# Replacements in a minibinder against ribosomal silencing factor RsfS

Target, RsfS from Chloroflexota: MKREVLLDTLELAHKIVDILDEKQGEDILFLDIREVSTLSEYFIICTGSSVRQVQALIKTVKREIKKEYGVNPRIEGEAQAGWMLADYGDLILHVFSPDRRDFYRLEELWSDGKTVLHLQ

Starting binder, 94 residues: NNKERIERILQLYVQILMEFLLILRALRRLAEKSKNKKKIKKEVSEANKSTLDTIFYVFDIADEDPSEDSAEEILEKIIKILEKIIEIIILLLQ

Modelled complex:
């Protein structure tokens, strides 16, 4: 028997945060932007300590989420550039190198959003 | 401080370009219900690539030697992408 599971975006976001934390992602910020954007519901921003770590974080999230939920993201960006994203529709994950995270401070675009969780 | 001002402008450009990526995602999804689906998907893909290329160009400029001339050049690229986004919206409304 195959169980058809309606994907809960909030549950998906919490799972992604757990994976990032377990894989030693840094400065994980989980934002609820539903009241400030009509384009997406949730935003996760994470720092990977190196180009290799940025790549590994995205790769691990993609693999684990596919295994558990059967969904794939649209991937944009390049680890060599210090930035990648995984687009799950109503949830977007950004992974930055430290210099990119600090310089561009993308999370300020949604500063009026609600911080669900921030793991330093 | 002129360098500090240019750097803040580049920060804003990346924020705007990342918003363009969000808008293009929305347009791609809306295209599924459009009679112009194939053309819209192609135009979104091209605009998305231009947006990514421009983000990477800002990264390069900010890392090396940001200047008023380079900030102006990037603004022109941003305006062209916005014009493309508007064209896509017009196609959706047809």
């Amino acid at each position: 028997m195959k169980r058809e599971v309606l994907l809960d975006t909030l549950e998906l976001a919490h799972k992604i945060v757990d994976i990032l934390d377990e894989k030693q992602g840094e400065d994980i910020l989980f934002l609820d932007i539903r009241e400030v954007s009509t384009l997406s519901e949730y935003f996760i921003i994470c720092t990977g300590s190196s180009v290799r770590q940025v790549q590994a974080l995205i790769k691990t999230v993609k693999r684990e989420i596919k295994k558990e939920y059967g969904v794939n993201p649209r991937i944009e960006g390049e680890a060599q550039a210090g930035w990648m994203l995984a687009d799950y529709g109503d949830l977007i994950l950004h992974v930055f190198s430290p210099d990119r995270r600090d310089f561009y401070r993308l999370e300020e675009l949604w500063s009026d959003g609600k911080t669900v969780l921030h793991l330093q | 401080n002129n360098k500090e001002r240019i750097e803040r402008i580049l920060q804003l450009y990346v924020q705007i370009l990342m918003e363009f990526l969000l808008i293009l995602r929305a347009l791609r999804r809306l295209a599924e219900k459009s009679k112009n689906k194939k053309k819209i998907k192609k135009e979104v893909s091209e605009a998305n690539k231009s947006t990514l290329d421009t983000i990477f160009y800002v990264f390069d400029i900010a890392d090396e030697d940001p200047s008023e001339d380079s900030a102006e050049e990037i603004l022109e690229k941003i305006i062209k992408i916005l014009e493309k986004i508007i064209e896509i919206i017009i196609l959706l409304l047809q």

All structures and binding outcomes here were computed, and none was checked by experiment.

## Round 1: Q11→R, E19→A, V58→F

For this variant, we expected far weaker binding than for the parent sequence, here the starting binder. Binder Q11 had hydrogen-bonded to the backbone of target F103, E19 had rested against target L109, and V58 had grazed target Y104. The variant could not be placed reliably on the target, so contacts offered no explanation.

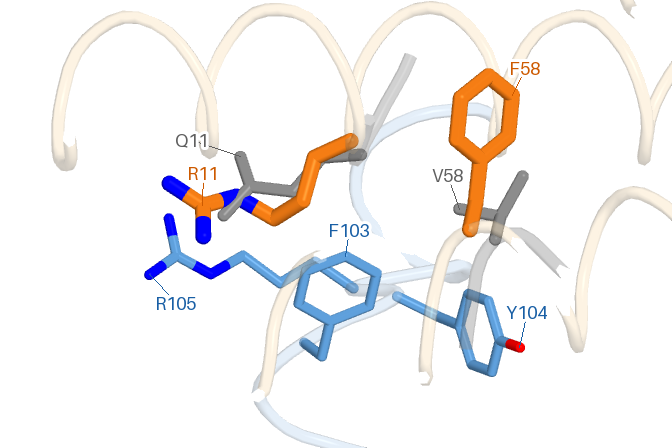
Binder Q11→R and V58→F near target F103, Y104 and R105, with old side chains gray, new ones orange and target residues blue. Throughout, dashed lines are the polar contacts of just the one model drawn; only those that persist from model to model count as bonds in the text.

## Round 2: M18→F, L52→I, F59→G

In the prediction, this variant seemed to bind more strongly, and it became the parent sequence. On the binder's first helix, F18 kept methionine's contacts with target W83, F96 and L106 and added H94 and Y104, plausibly because a ring suited this aromatic patch. On the second helix, I52 still lay against target E76 and W83, while G59 traded side-chain packing for a backbone hydrogen bond to target R100. No single replacement could be credited.

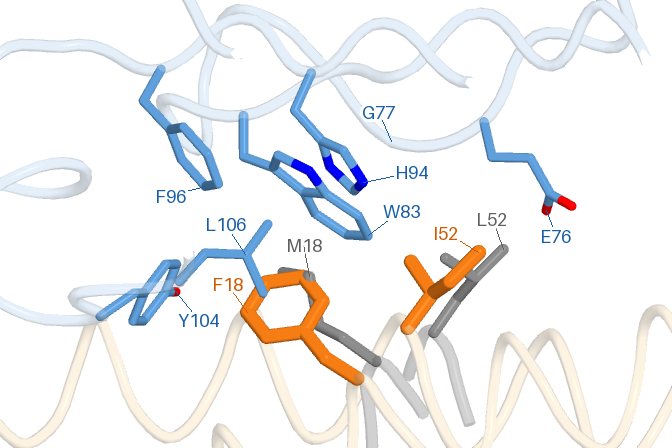
Binder M18→F and L52→I with target E76, W83, H94, F96 and Y104.

## Round 3: F18→I, R28→E, I55→L

After these replacements, the modelled binder held on far more loosely than the parent sequence. Binder I18 lost target F96, Y104 and L106, and L55 stopped packing against Y104. Binder E28 turned a like-charge pairing with target R74 into a salt bridge, but the lost packing probably outweighed it.

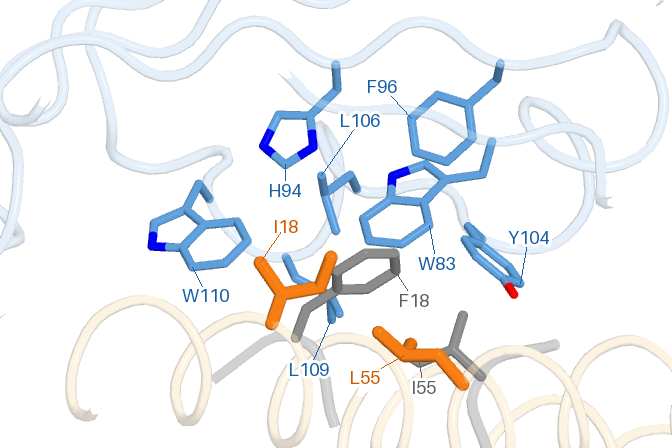
Binder F18→I and I55→L among target W83, F96, Y104 and L106.

## Round 4: V14→I, R25→M, D60→N

This mutant was predicted to bind less avidly than the parent sequence. Binder R25 had formed a salt bridge with target D87 and hydrogen bonds to the L39 and G89 backbones; methionine offered only packing, against L85, D87 and I92. Binder I14 stayed on target Y104, and N60 lost a faint contact with target R100. Binder E7 and L10 also left target F103, so the cause was ambiguous.

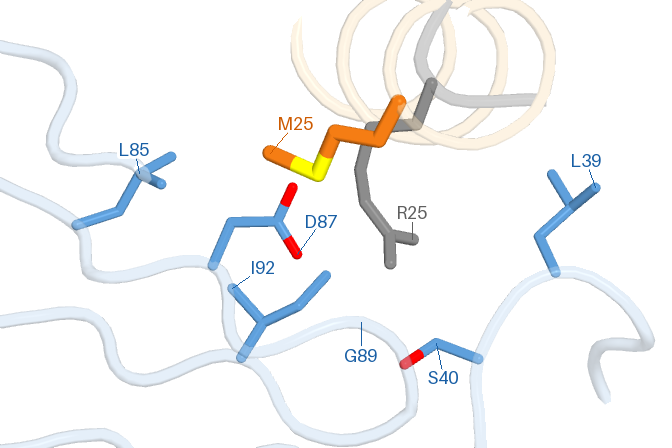
Binder R25→M beside target L39, L85, D87, G89 and I92.

## Round 5: Q15→S, R25→G, F56→L

Given these replacements, computed binding stayed about level, and the parent sequence was kept. Binder S15 settled against target L109, and L56 kept target E78 and W83 but lost G77 and A81. Glycine gave up all the contacts of binder R25. Nearby R29 picked up the backbone of target L39, perhaps compensating in part.

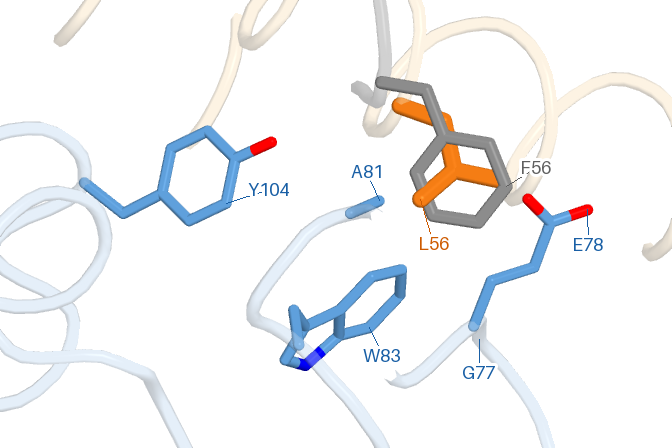
Binder F56→L beside target G77, E78, A81 and W83.

## Round 6: E7→W, R28→Y, I52→R

For this variant, we expected binding far below the parent sequence's. Binder W7 still met target F103, but Y28 had no stable partner, and R52 lost target E76 while staying on W83. A charged side chain may have suited that ring less well than isoleucine had.

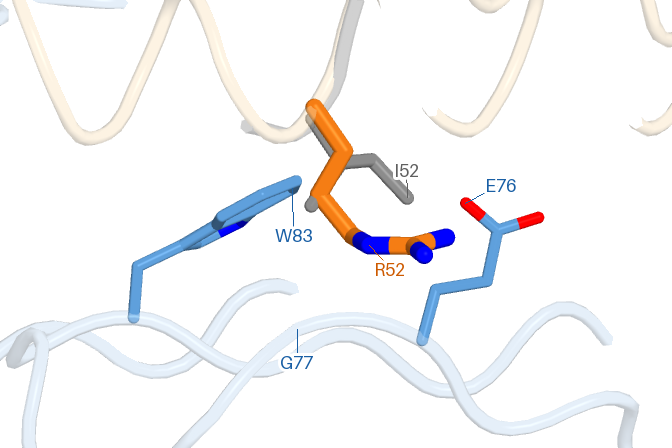
Binder I52→R near target E76, G77 and W83.

## Round 7: F18→M, L22→I, A62→S

This variant seemed, by prediction, to bind far less strongly than the parent sequence. Binder F18 had occupied the aromatic patch, L22 had lain against target L39, S40, F43 and W110, and A62 against target F103. No trustworthy complex emerged to explain the loss. The starting binder had also carried M18, so methionine alone was an unlikely cause.

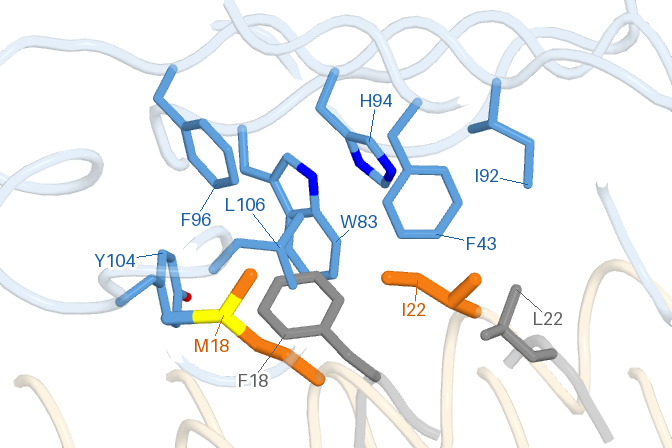
Binder F18→M and L22→I near target F43, W83, H94 and F96.

## Round 8: E7→K, L22→T, I55→V

After these replacements, the predicted hold was far looser than the parent sequence's. Binder T22 kept only target L39, probably being too short and polar for the hydrophobic F43 and W110. Binder K7 merely brushed target F103, while V55 preserved the contacts with target W83 and Y104.

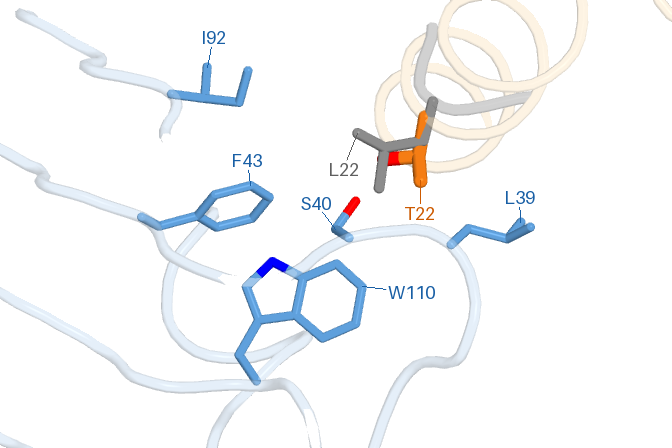
Binder L22→T with target L39, S40, F43 and W110.

## Round 9: Q11→E, I23→V, R25→I

This mutant was expected to bind far less avidly than the parent sequence. Binder E11 gained a salt bridge with target R105 but lost its backbone hydrogen bond and packing at F103. Binder V23 remained marginal, and I25 retained only packing on target D87 and I92. Since removing R25 had been tolerated in round 5, suspicion leaned toward position 11.

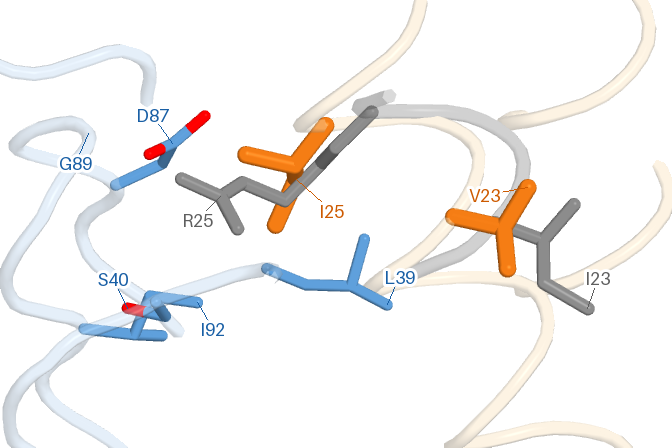
Binder R25→I and I23→V near target L39, D87 and I92.

## Round 10: L21→Y, R28→K, I55→L

Given these replacements, modelled binding dropped sharply below the parent sequence's. Binder Y21 left target W83 for E76, L85 and a hydrogen bond to D87, and K28 kept the like-charge pairing with target R74. Binder L55 again lost packing on target Y104, and F18 lost target F96, suggesting a disturbed aromatic patch.

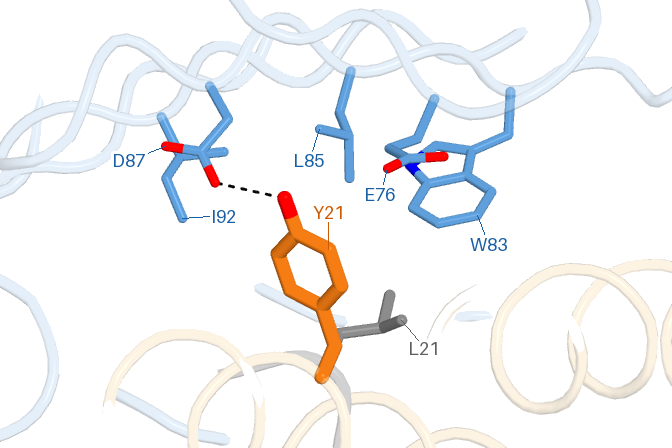
Binder L21→Y among target E76, W83, L85 and D87.

## Round 11: E7→G, F56→V, G59→A

For this variant, we expected binding roughly on par with the parent sequence, which stayed in place. Binder G7 lost target F103, and V56 kept only target A81 and W83. The methyl group of binder A59 nestled against target R100, F103 and Y104, possibly offsetting those losses.

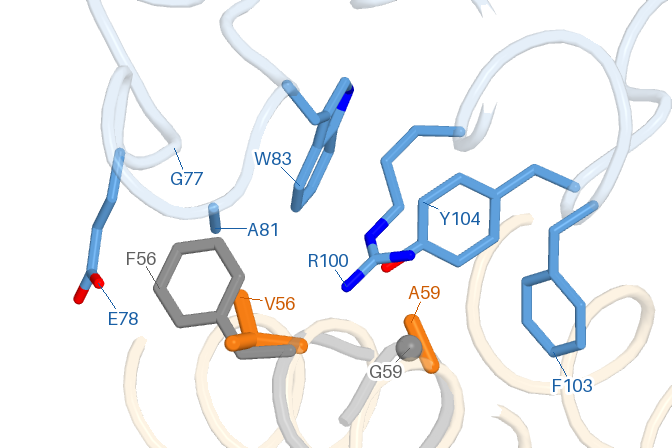
Binder F56→V and G59→A with target A81, W83, R100, F103 and Y104.

## Round 12: I23→W, R25→M, I52→R

In the model, this variant seemed to bind less strongly than the parent sequence. Binder W23 reached target L39, and R52 this time formed a salt bridge with target E76. Binder M25 again lacked arginine's polar bonds, while L10 and Q11 lost target F103 and R105, respectively. The gains apparently did not cover the losses.

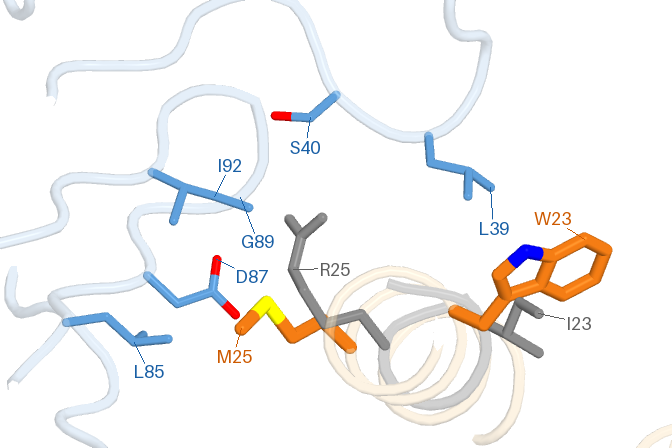
Binder R25→M and I23→W near target L39, L85, D87 and I92.

## Round 13: E19→A, L21→V, R25→Q

After these replacements, the binder was predicted to hold on more loosely than the parent sequence. Binder A19 scarcely reached target L109, V21 lost target W83, and Q25 only leaned on target D87. The shorter side chains probably left this face underpacked.

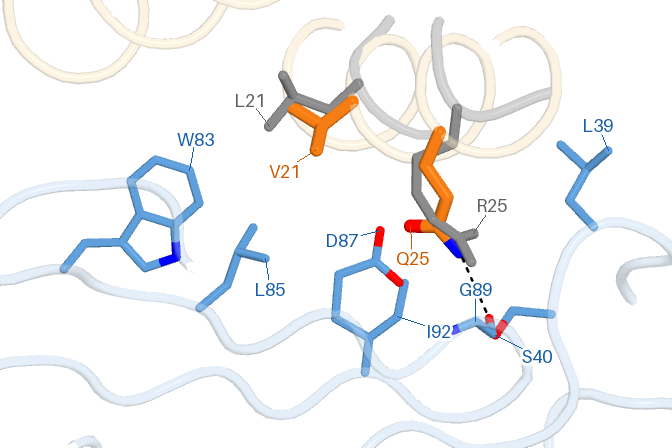
Binder R25→Q and L21→V near target W83, L85 and D87.

## Round 14: V14→A, S45→E, D63→E

This mutant was predicted to bind more avidly, and it became the parent sequence. Binder S45 had lacked a steady partner, whereas E45 formed a salt bridge with target R74. Binder A14 still met target Y104, and E63 kept the salt bridge to target R100. Elsewhere, binder R8 paired with target E108 and V58 reached target F103. Better charge pairing may have helped, though no replacement was tested alone.

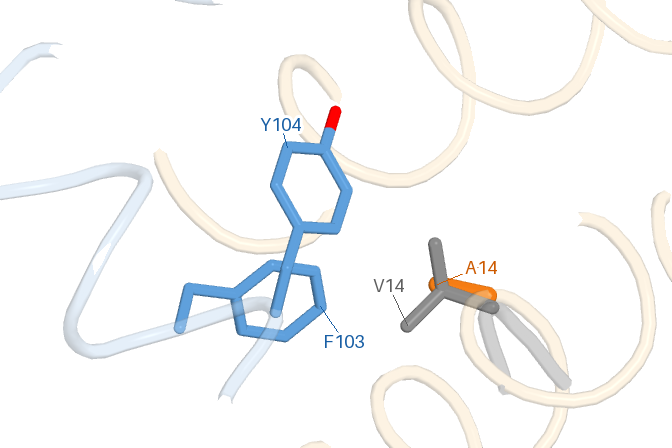
Binder V14→A beside target F103 and Y104.

## Round 15: Q15→V, I23→F, I55→W

Given these replacements, computed binding fell below the new parent sequence's. Binder V15 kept target L109 but could not make glutamine's hydrogen bonds to E108 and the Y104 and R105 backbones. Binder F23 hardly met target L39. Binder W55 added target F96 while F18 lost target W83, suggesting crowding between the binder's rings.

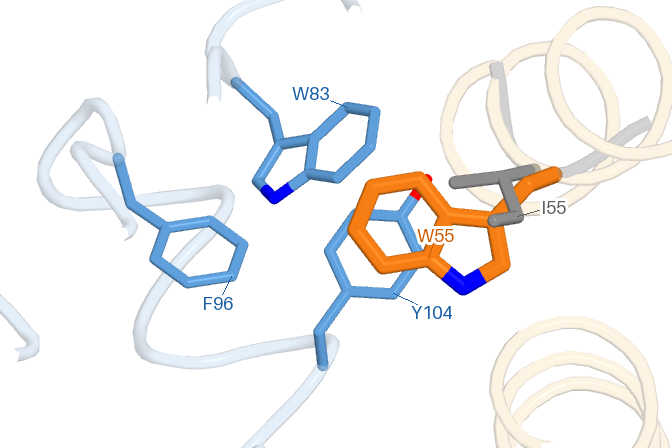
Binder I55→W with target W83, F96 and Y104.

## Round 16: L10→T, L22→M, I23→T

For this variant, we expected weaker binding than for the parent sequence. Binder T10 largely withdrew from target F103, M22 exchanged target W110 for I92, and T23 remained peripheral. Reduced hydrophobic contact with those rings was a plausible cause.

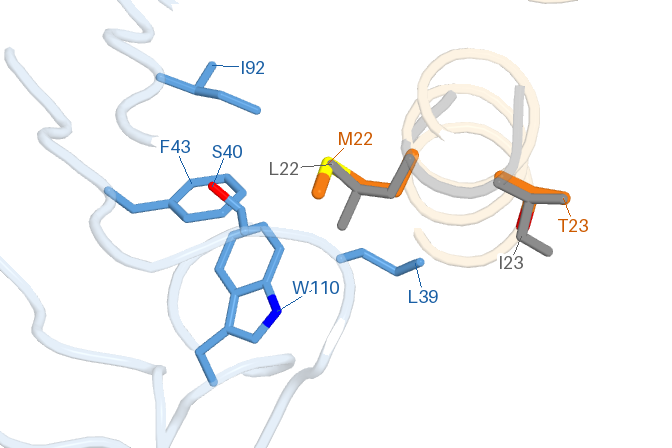
Binder L22→M and I23→T near target L39, F43, I92 and W110.

## The final binder

The best design came from round 14 and carried M18→F, L52→I, F59→G, V14→A, S45→E and D63→E. Its interface was modelled with confidence, and it was predicted to bind far better than the starting binder.

Final sequence: NNKERIERILQLYAQILFEFLLILRALRRLAEKSKNKKKIKKEVEEANKSTIDTIFYVGDIAEEDPSEDSAEEILEKIIKILEKIIEIIILLLQ

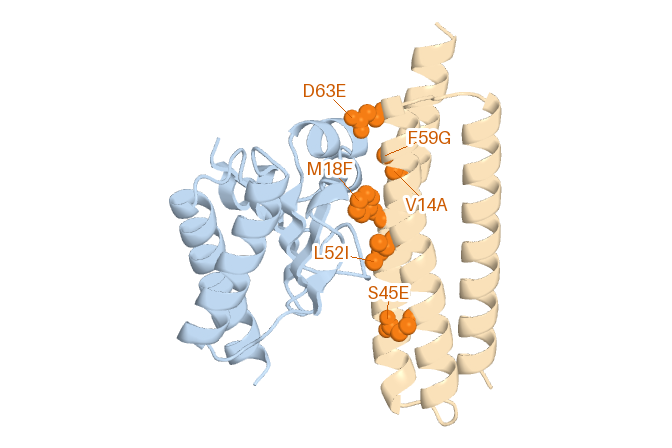
The whole final complex, with the target pale blue, the binder pale orange and side chains that differ from the start as orange spheres.

## What the predictions favored

Replacements always came in groups, so these preferences were inferred. The predictions favored hydrophobic packing at the center: binder F18 against target W83, H94, F96, Y104 and L106, binder L22 against target L39, F43 and W110, and binder L21, I52 and I55 around target W83. Small side chains suited binder positions 14 and 59, near target Y104.

Around that core, they favored binder Q11 for hydrogen bonding to the target F103 backbone, and acidic residues at binder positions 45 and 63 facing target R74 and R100. Binder Q15 and R25 made polar bonds but were dispensable in one combination, and position 56 tolerated smaller hydrophobic residues.

The changes to avoid, judging by the variants predicted to bind worse, were a charge at binder position 11 or 52, a nonaromatic residue at 18, and departures from L21, L22 or I55. New salt bridges did not appear to make up for lost packing on the target's aromatic rings.